User: The target is a ClbS/DfsB family four-helix bundle protein from Actinomycetes, possibly just one domain of it.

Target sequence: MRSYESGTEFQAEITKRGSLFIGEFTDVPDDGWDRLIDGVDRTPRQMIAYQVGWMELLLGWEKDEQADKEVITPAPGFKWNQLGGLYESFYQRWNRKASTYC

Starting minibinder: QDLFDLSDEAIRLVLSPASGGLARAFVRAYREMRELARRKPEDPRERRRIQAIFILMAALFRGSPRPEDVAARLFSQ

Backbone model:
């Protein structure tokens, strides 16, 4: 199909899926943010950090492209075969001890 | 459902128990992603790049057991 129509469909899909994702966290108990949920490999806090990390990378790639800068993918210091380390870097920025530095 | 009428403040309130800083980062990045989605660039390569970003983000938001596996399938196809 045409890319214009696909773009409109993707806007609606990301809004719908983003809203559903956010809604999954309305019922997390106070002591559940660092516990694994059945069927997933991330705690609730890690799931949010994972999404923020990817959104920030994708936004950064687009900003660098628009500024005619070298785009380093997936991120500075990480190659595509090092995604485990990249994800750990996402989590470390927001764990309870690290977040209190700021 | 009412949660799908998401203001930035509502998103922040839902996510802030995880971390106030993380909730603010999510709100900002998610707003910027949705703003990017409104662009209609004339350059076909730029348009395709932005569409690929949205395919990935939609998959990552689906809440599958391993969102990275869904993302990998989208970029490997």
């Amino acid at each position: 199909m045409r890319s214009y129509e696909s773009g409109t469909e993707f806007q609606a899909e990301i809004t719908k899926r983003g809203s559903l994702f956010i809604g999954e966290f309305t019922d997390v108990p106070d002591d559940g943010w660092d516990r694994l949920i059945d069927g997933v490999d991330r705690t609730p806090r890690q799931m949010i950090a994972y999404q923020v990390g990817w959104m920030e990378l994708l936004l950064g790639w687009e900003k660098d492209e628009q500024a005619d800068k070298e785009v380093i993918t997936p991120a500075p210091g990480f190659k595509w075969n090092q995604l485990g380390g990249l994800y750990e870097s996402f989590y470390q920025r927001w764990n309870r001890k690290a977040s209190t530095y700021c | 459902q009412d949660l799908f009428d998401l203001s930035d403040e509502a998103i922040r309130l839902v996510l802030s128990p995880a971390s106030g800083g993380l909730a603010r980062a999510f709100v900002r990045a998610y707003r910027e992603m949705r703003e990017l989605a409104r662009r209609k660039p004339e350059d076909p390569r730029e348009r395709r790049r932005i569409q690929a970003i949205f395919i990935l983000m939609a998959a990552l938001f689906r809440g599958s057991p391993r969102p990275e596996d869904v993302a990998a399938r989208l970029f490997s196809q």

How does this design sit?

Advisor: Structures and binding changes here come from prediction, not from experiments. The binder lies along a largely hydrophobic face. Its Leu22 and Phe26 cover target Ile48, Val52 and Met55, its Phe54 and Phe61 meet target Ile14, and its Arg49 forms salt bridges with target Glu62 and Glu65. Each step mutates the parent sequence, the best binder so far.

User: What happens with proline 17 to phenylalanine and arginine 49 to histidine?

Advisor: Predicted binding is reduced. Loop position 17 still touches target Trp33. His49, in helix 3, hydrogen-bonds to target Glu62 and Glu65, but the salt bridges are gone, so lost charge may contribute.

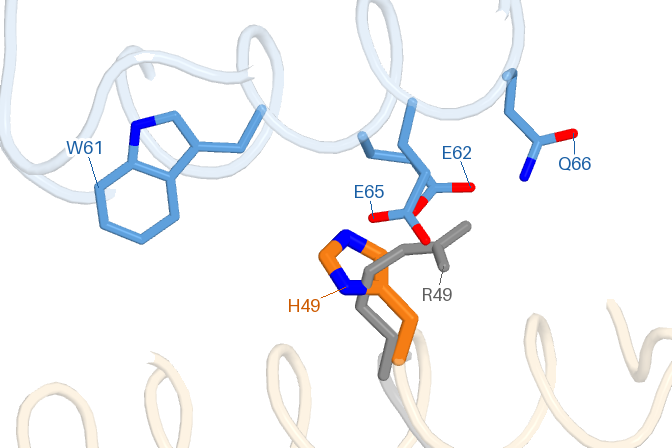
Arginine 49 to histidine near target Glu62 and Glu65, with the old side chain gray, the new one orange and target residues blue. Only one of the repeated predictions is pictured each time, with dashes for its possible hydrogen bonds; the discussion ignores those that don't recur across predictions.

User: And glutamate 46 to asparagine with phenylalanine 54 to lysine?

Advisor: This ranks far worse, and the pose shifts. In helix 3, Asn46 escapes a like charge at target Glu62 but loses the hydrogen bond to target Gln66. Lys54 keeps target Phe10 and loses Ile14; a charge may suit that hydrophobic patch poorly.

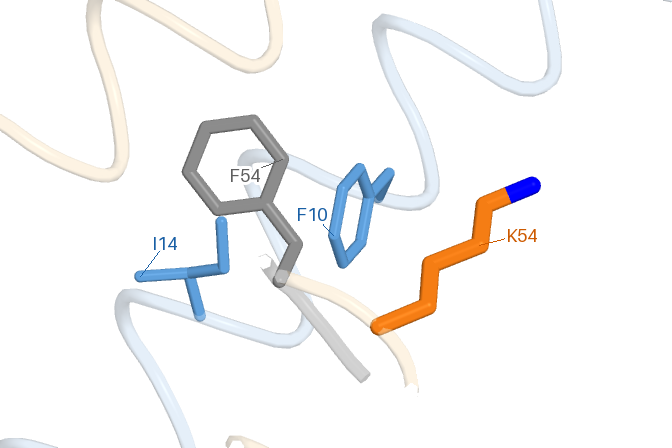
Phenylalanine 54 to lysine beside target Phe10 and Ile14.

User: What about alanine 37 to leucine with phenylalanine 54 to serine?

Advisor: Predicted binding is improved, and this becomes the parent sequence. Leu37, in helix 2, gives up a backbone hydrogen bond to target Gln11 but reaches Ile14, which Ser54 releases while staying against target Phe10. Leucine may take over the space the ring vacates, though neither mutation is tested alone.

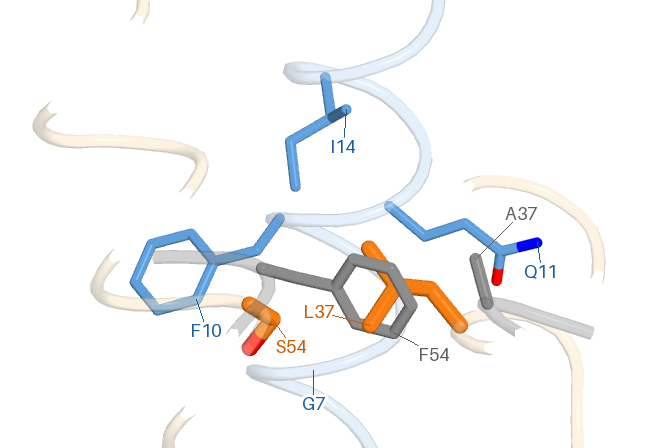
Alanine 37 to leucine and phenylalanine 54 to serine around target Phe10, Gln11 and Ile14.

User: Next, leucine 37 to asparagine and phenylalanine 75 to alanine?

Advisor: A much weaker binder is expected. Asn37 stays by target Gln11 and Ile14 and adds Phe10, but brings a polar amide to mostly greasy surroundings. In helix 4, Ala75 loses the ring's contacts with target Leu58, Trp61 and Trp80. Both plausibly cost hydrophobic burial.

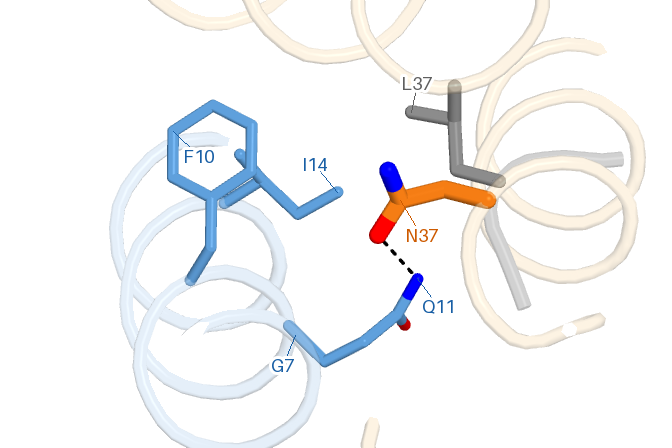
Leucine 37 to asparagine among target Phe10, Gln11 and Ile14.

User: How do phenylalanine 75 to leucine and serine 76 to aspartate fare?

Advisor: They rank worse. Leu75 retains only target Trp80, and Asp76, in the tail, lets go of that tryptophan. The binder's end seems to cover this aromatic patch less well.

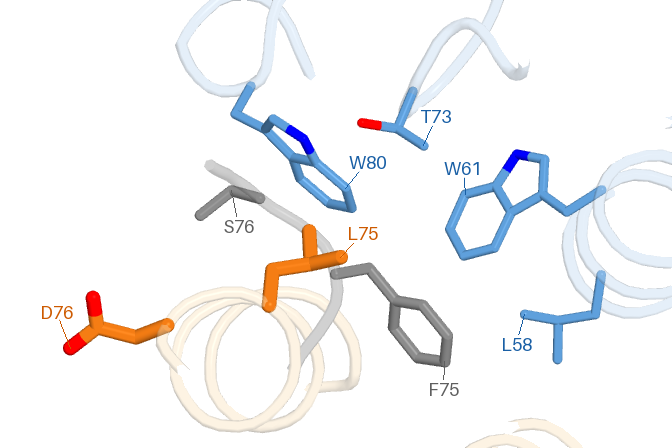
Phenylalanine 75 to leucine and serine 76 to aspartate near target Leu58, Trp61 and Trp80.

User: Arginine 38 to serine with alanine 71 to serine?

Advisor: The pair is predicted to impair binding. Position 38 only grazes target Gln11 either way. Ala71, in helix 4, rests against target Trp54 and Trp80, whereas serine merely brushes Trp80. A hydroxyl probably suits those rings less than a methyl does.

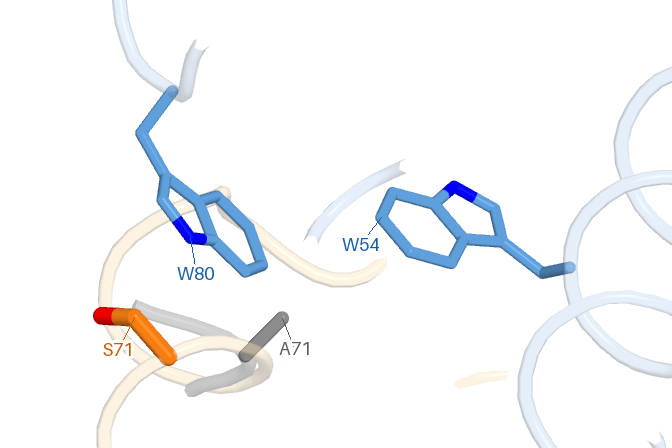
Alanine 71 to serine beside target Trp54 and Trp80.

User: What do alanine 29 to lysine and methionine 33 to valine do?

Advisor: They are predicted to improve binding, and both join the parent sequence. In helix 2, Lys29 keeps target Met55 and also reaches Glu56, where its positive charge may help, although no salt bridge appears. Val33 covers target Met55, Leu58 and Leu59 as methionine does, with a less flexible side chain. The credit cannot be divided.

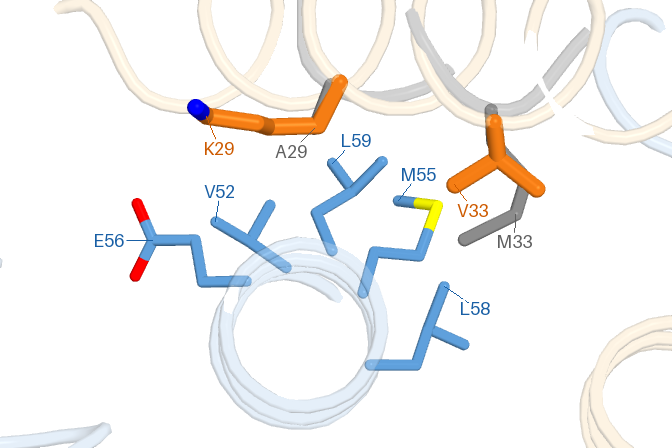
Alanine 29 to lysine and methionine 33 to valine along target Met55, Glu56, Leu58 and Leu59.

User: And leucine 60 to glutamine with proline 67 to valine?

Advisor: Predicted binding is sharply reduced. Gln60, in helix 3, stays against target Trp54 and adds hydrogen bonds to Gln51. Val67 loses proline's contact with target Tyr50, as does neighboring binder Glu68. The new bonds apparently cannot offset a looser helix 4 or a more polar position 60.

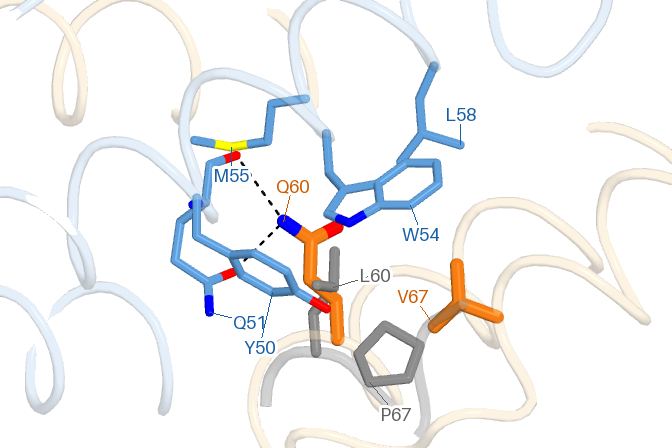
Leucine 60 to glutamine and proline 67 to valine near target Tyr50, Gln51 and Trp54.

User: What about leucine 6 to isoleucine and leucine 36 to methionine?

Advisor: This ranks worse. Ile6, in the opening loop, still meets target Ser19, while Met36, in helix 2, keeps target Glu62 and adds Leu59. The contacts do not explain the drop.

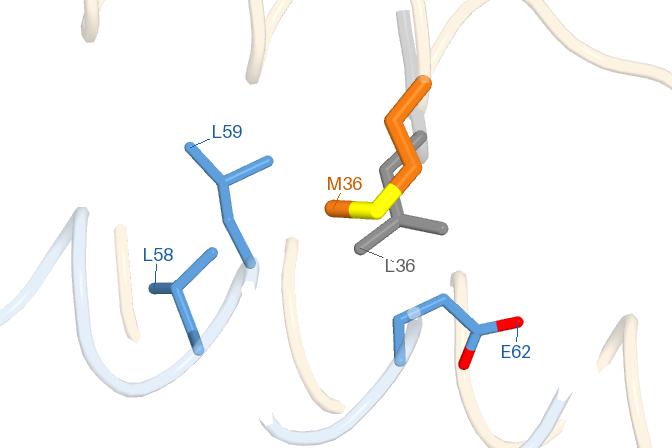
Leucine 36 to methionine near target Leu59 and Glu62.

User: Arginine 49 to tyrosine with glutamine 77 to threonine?

Advisor: This is expected to be a far weaker binder. Tyr49 lies against target Trp61, abandoning the salt bridges to Glu62 and Glu65. Terminal position 77 has no lasting contact either way. As with histidine, the missing positive charge is the likely cause.

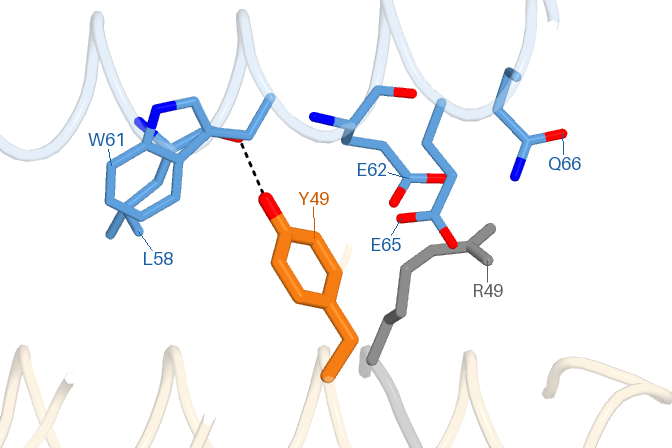
Arginine 49 to tyrosine among target Trp61, Glu62 and Glu65.

User: How about tyrosine 30 to glutamate and alanine 71 to proline?

Advisor: They rank much worse. Tyr30, in helix 2, hydrogen-bonds to the target backbone at Ile14 and Gly18 and touches Met55; glutamate only touches Ile14. Pro71 loses target Trp54 and Trp80 and may distort helix 4, where Glu68 loses its hydrogen bonds to target Tyr50 and Tyr87.

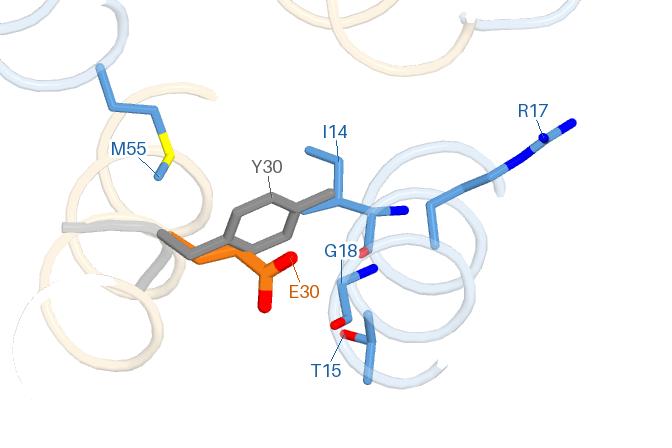
Tyrosine 30 to glutamate near target Ile14, Gly18 and Met55.

User: And alanine 23 to valine with alanine 25 to proline?

Advisor: Predicted binding is reduced. Position 23 still touches target Ile22, and position 25 target Trp94. The contacts offer little explanation, but both new residues favor a helix less than alanine and could strain helix 2.

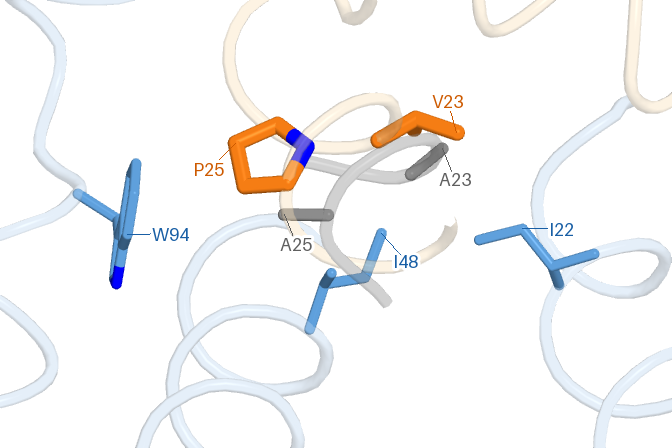
Alanine 23 to valine and alanine 25 to proline beside target Ile22 and Trp94.

User: What comes of leucine 60 to alanine and phenylalanine 75 to tryptophan?

Advisor: They are predicted to impair binding greatly. Ala60 keeps target Trp54 and the backbone hydrogen bond to Gln51, but no longer nestles against that glutamine. Trp75 finds no stable partner, whereas phenylalanine meets target Trp61. Size seems to matter at one or both sites.

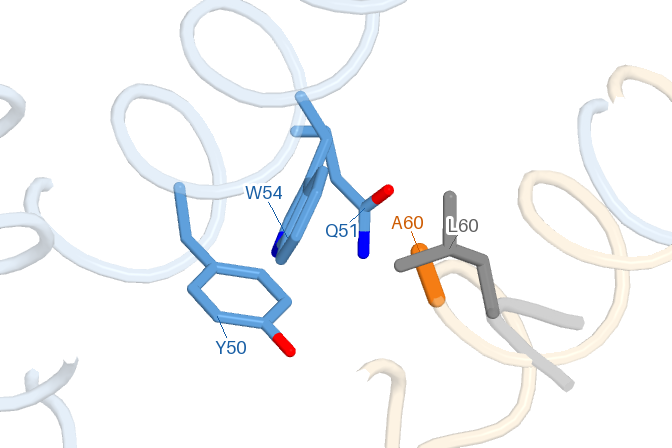
Leucine 60 to alanine near target Gln51 and Trp54.

User: Leucine 56 to tryptophan with proline 67 to tyrosine?

Advisor: This ranks far worse, and the binder shifts. Position 56, in helix 3, trades target Leu58 for Trp54, and position 67 trades target Tyr50 for Leu20. The large rings may not fit the original arrangement.

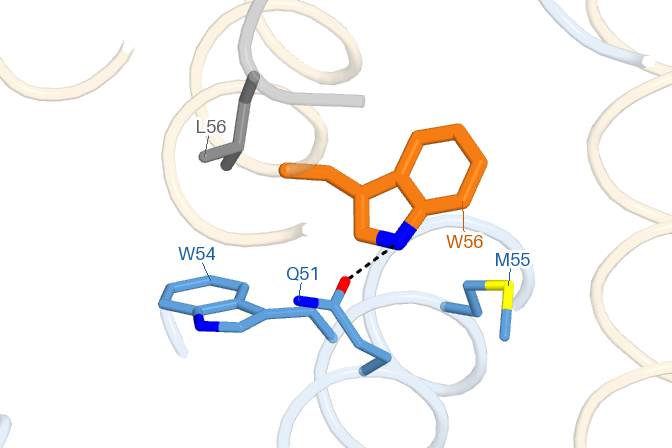
Leucine 56 to tryptophan near target Gln51, Trp54 and Met55, with the old binder laid onto the new pose.

User: What about leucine 22 to valine and arginine 34 to threonine?

Advisor: Predicted binding is essentially unchanged, so the parent sequence stays. In helix 2, Val22 holds target Ile48, Ala49 and Trp94 but loses Arg45 and Val52; binder Ala25 picks up Val52, perhaps compensating. Thr34 only skims target Ile14 and Thr15, so arginine's hydrogen bond to Thr15 looks dispensable.

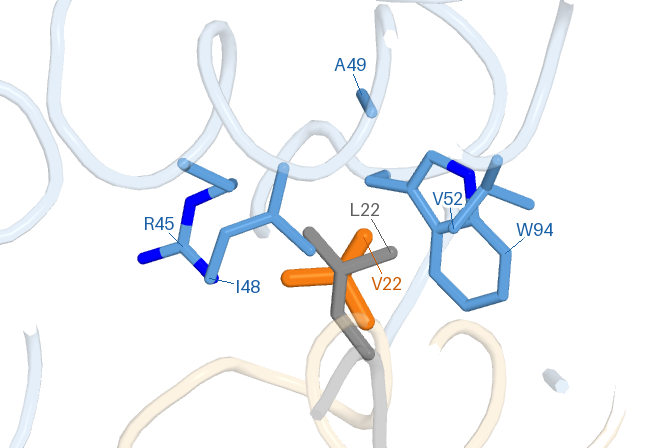
Leucine 22 to valine among target Ile48, Ala49, Val52 and Trp94.

User: And arginine 34 to tyrosine with serine 76 to tryptophan?

Advisor: A weaker binder is expected. Tyr34 loses target Ile14 and the bond to Thr15, while Trp76 remains on target Trp80. Since threonine also loses that bond, added bulk is a likelier cause. The link from binder Arg49 to target Glu65 disappears too.

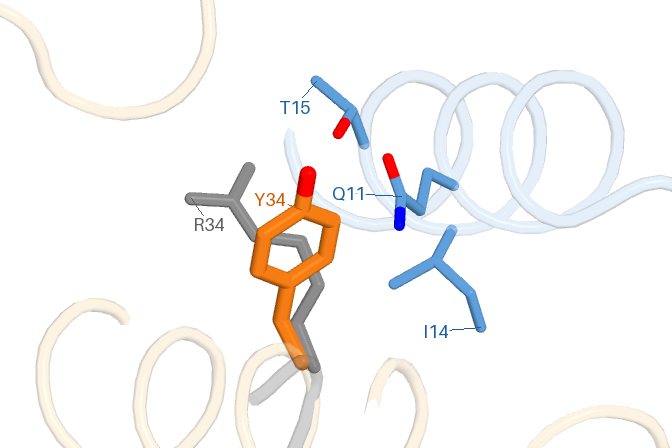
Arginine 34 to tyrosine near target Gln11, Ile14 and Thr15.

User: How do leucine 37 to alanine and alanine 71 to isoleucine do?

Advisor: Predicted binding is greatly reduced. Ala37 keeps target Phe10 but releases Ile14, which binder Ser54 does not cover either. Ile71 adds target Trp61 to Trp54 and Trp80, yet binder Ser76 leaves Trp80. A gap at one site and crowding at the other could explain it.

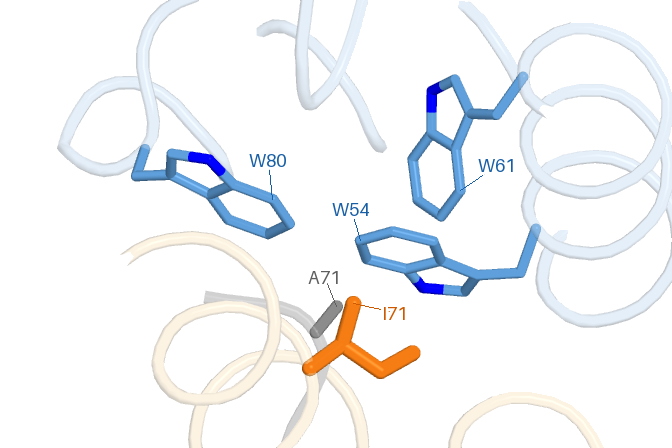
Alanine 71 to isoleucine among target Trp54, Trp61 and Trp80.

User: Leucine 22 to proline with glutamate 32 to valine?

Advisor: The pair ranks much worse. Pro22 retains only target Ile48 and Trp94, while Val32, also in helix 2, touches target Leu59 as glutamate does. Because valine at 22 is tolerated, proline's constrained backbone or further loss of contact may be responsible.

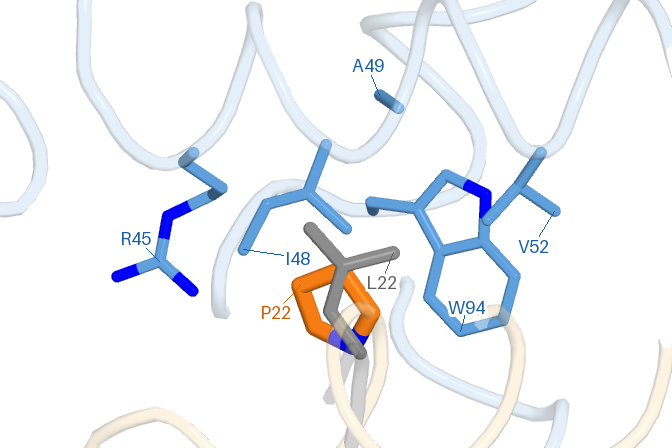
Leucine 22 to proline near target Ile48, Ala49, Val52 and Trp94.

User: And leucine 13 to tyrosine with serine 54 to phenylalanine?

Advisor: This is expected to be a much weaker binder. Tyr13, in helix 1, loses leucine's contacts with target Phe25, Thr26 and Trp33. Phe54 regains target Ile14 alongside Phe10, but may now compete with binder Leu37 for room. Either could account for the loss.

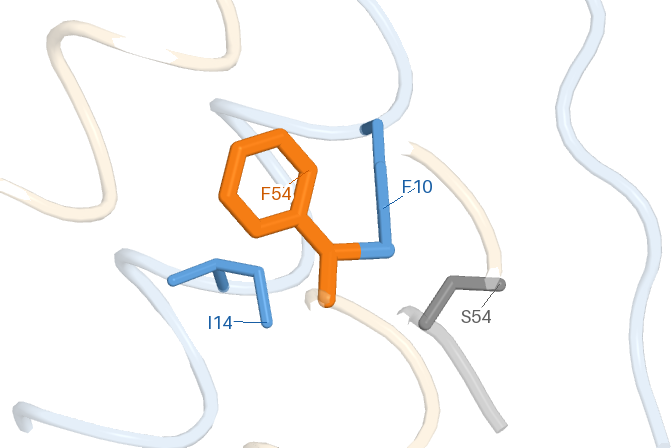
Serine 54 to phenylalanine beside target Phe10 and Ile14.

User: Which design ranks best overall, and what does this target want?

Advisor: The best carries alanine 29 to lysine, methionine 33 to valine, alanine 37 to leucine and phenylalanine 54 to serine. It ranks better than the start, with a confidently predicted interface.

Final sequence: QDLFDLSDEAIRLVLSPASGGLARAFVRKYREVRELLRRKPEDPRERRRIQAISILMAALFRGSPRPEDVAARLFSQ

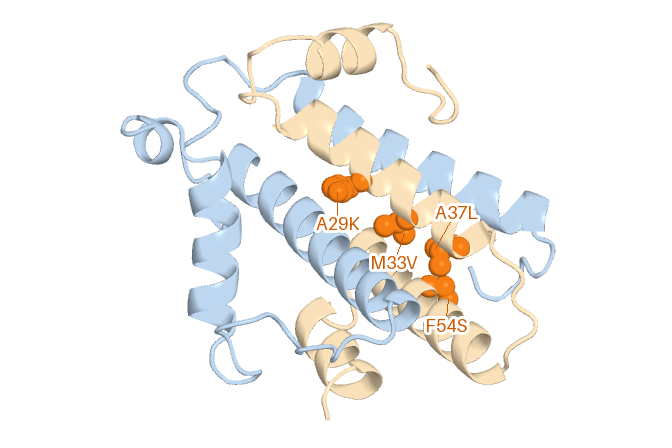
The whole final complex, with the target pale blue, the binder pale orange and side chains that differ from the start as orange spheres.

Advisor: Mutations come in pairs, so single-position preferences are inferences. The predictions favor closely fitting hydrophobic side chains: binder Leu13 on target Phe25 and Trp33, leucine or valine at 22 on target Ile48 and Trp94, Val33 on target Met55 and Leu59, and Leu37 with a small residue at 54 over target Phe10 and Ile14. Binder Phe26 and Tyr30 supply rings beside target Met55. Against the target's aromatic patch of Tyr50, Trp54, Trp61 and Trp80, the favored binder residues are Leu60, Pro67, Ala71 and Phe75.

They also favor positive charge facing target glutamates, with Arg49 at Glu62 and Glu65 and possibly Lys29 at Glu56. They disfavor polar groups at binder positions 37, 60 and 71, new prolines in helices, and oversized side chains where the fit is already close, even when these add contacts.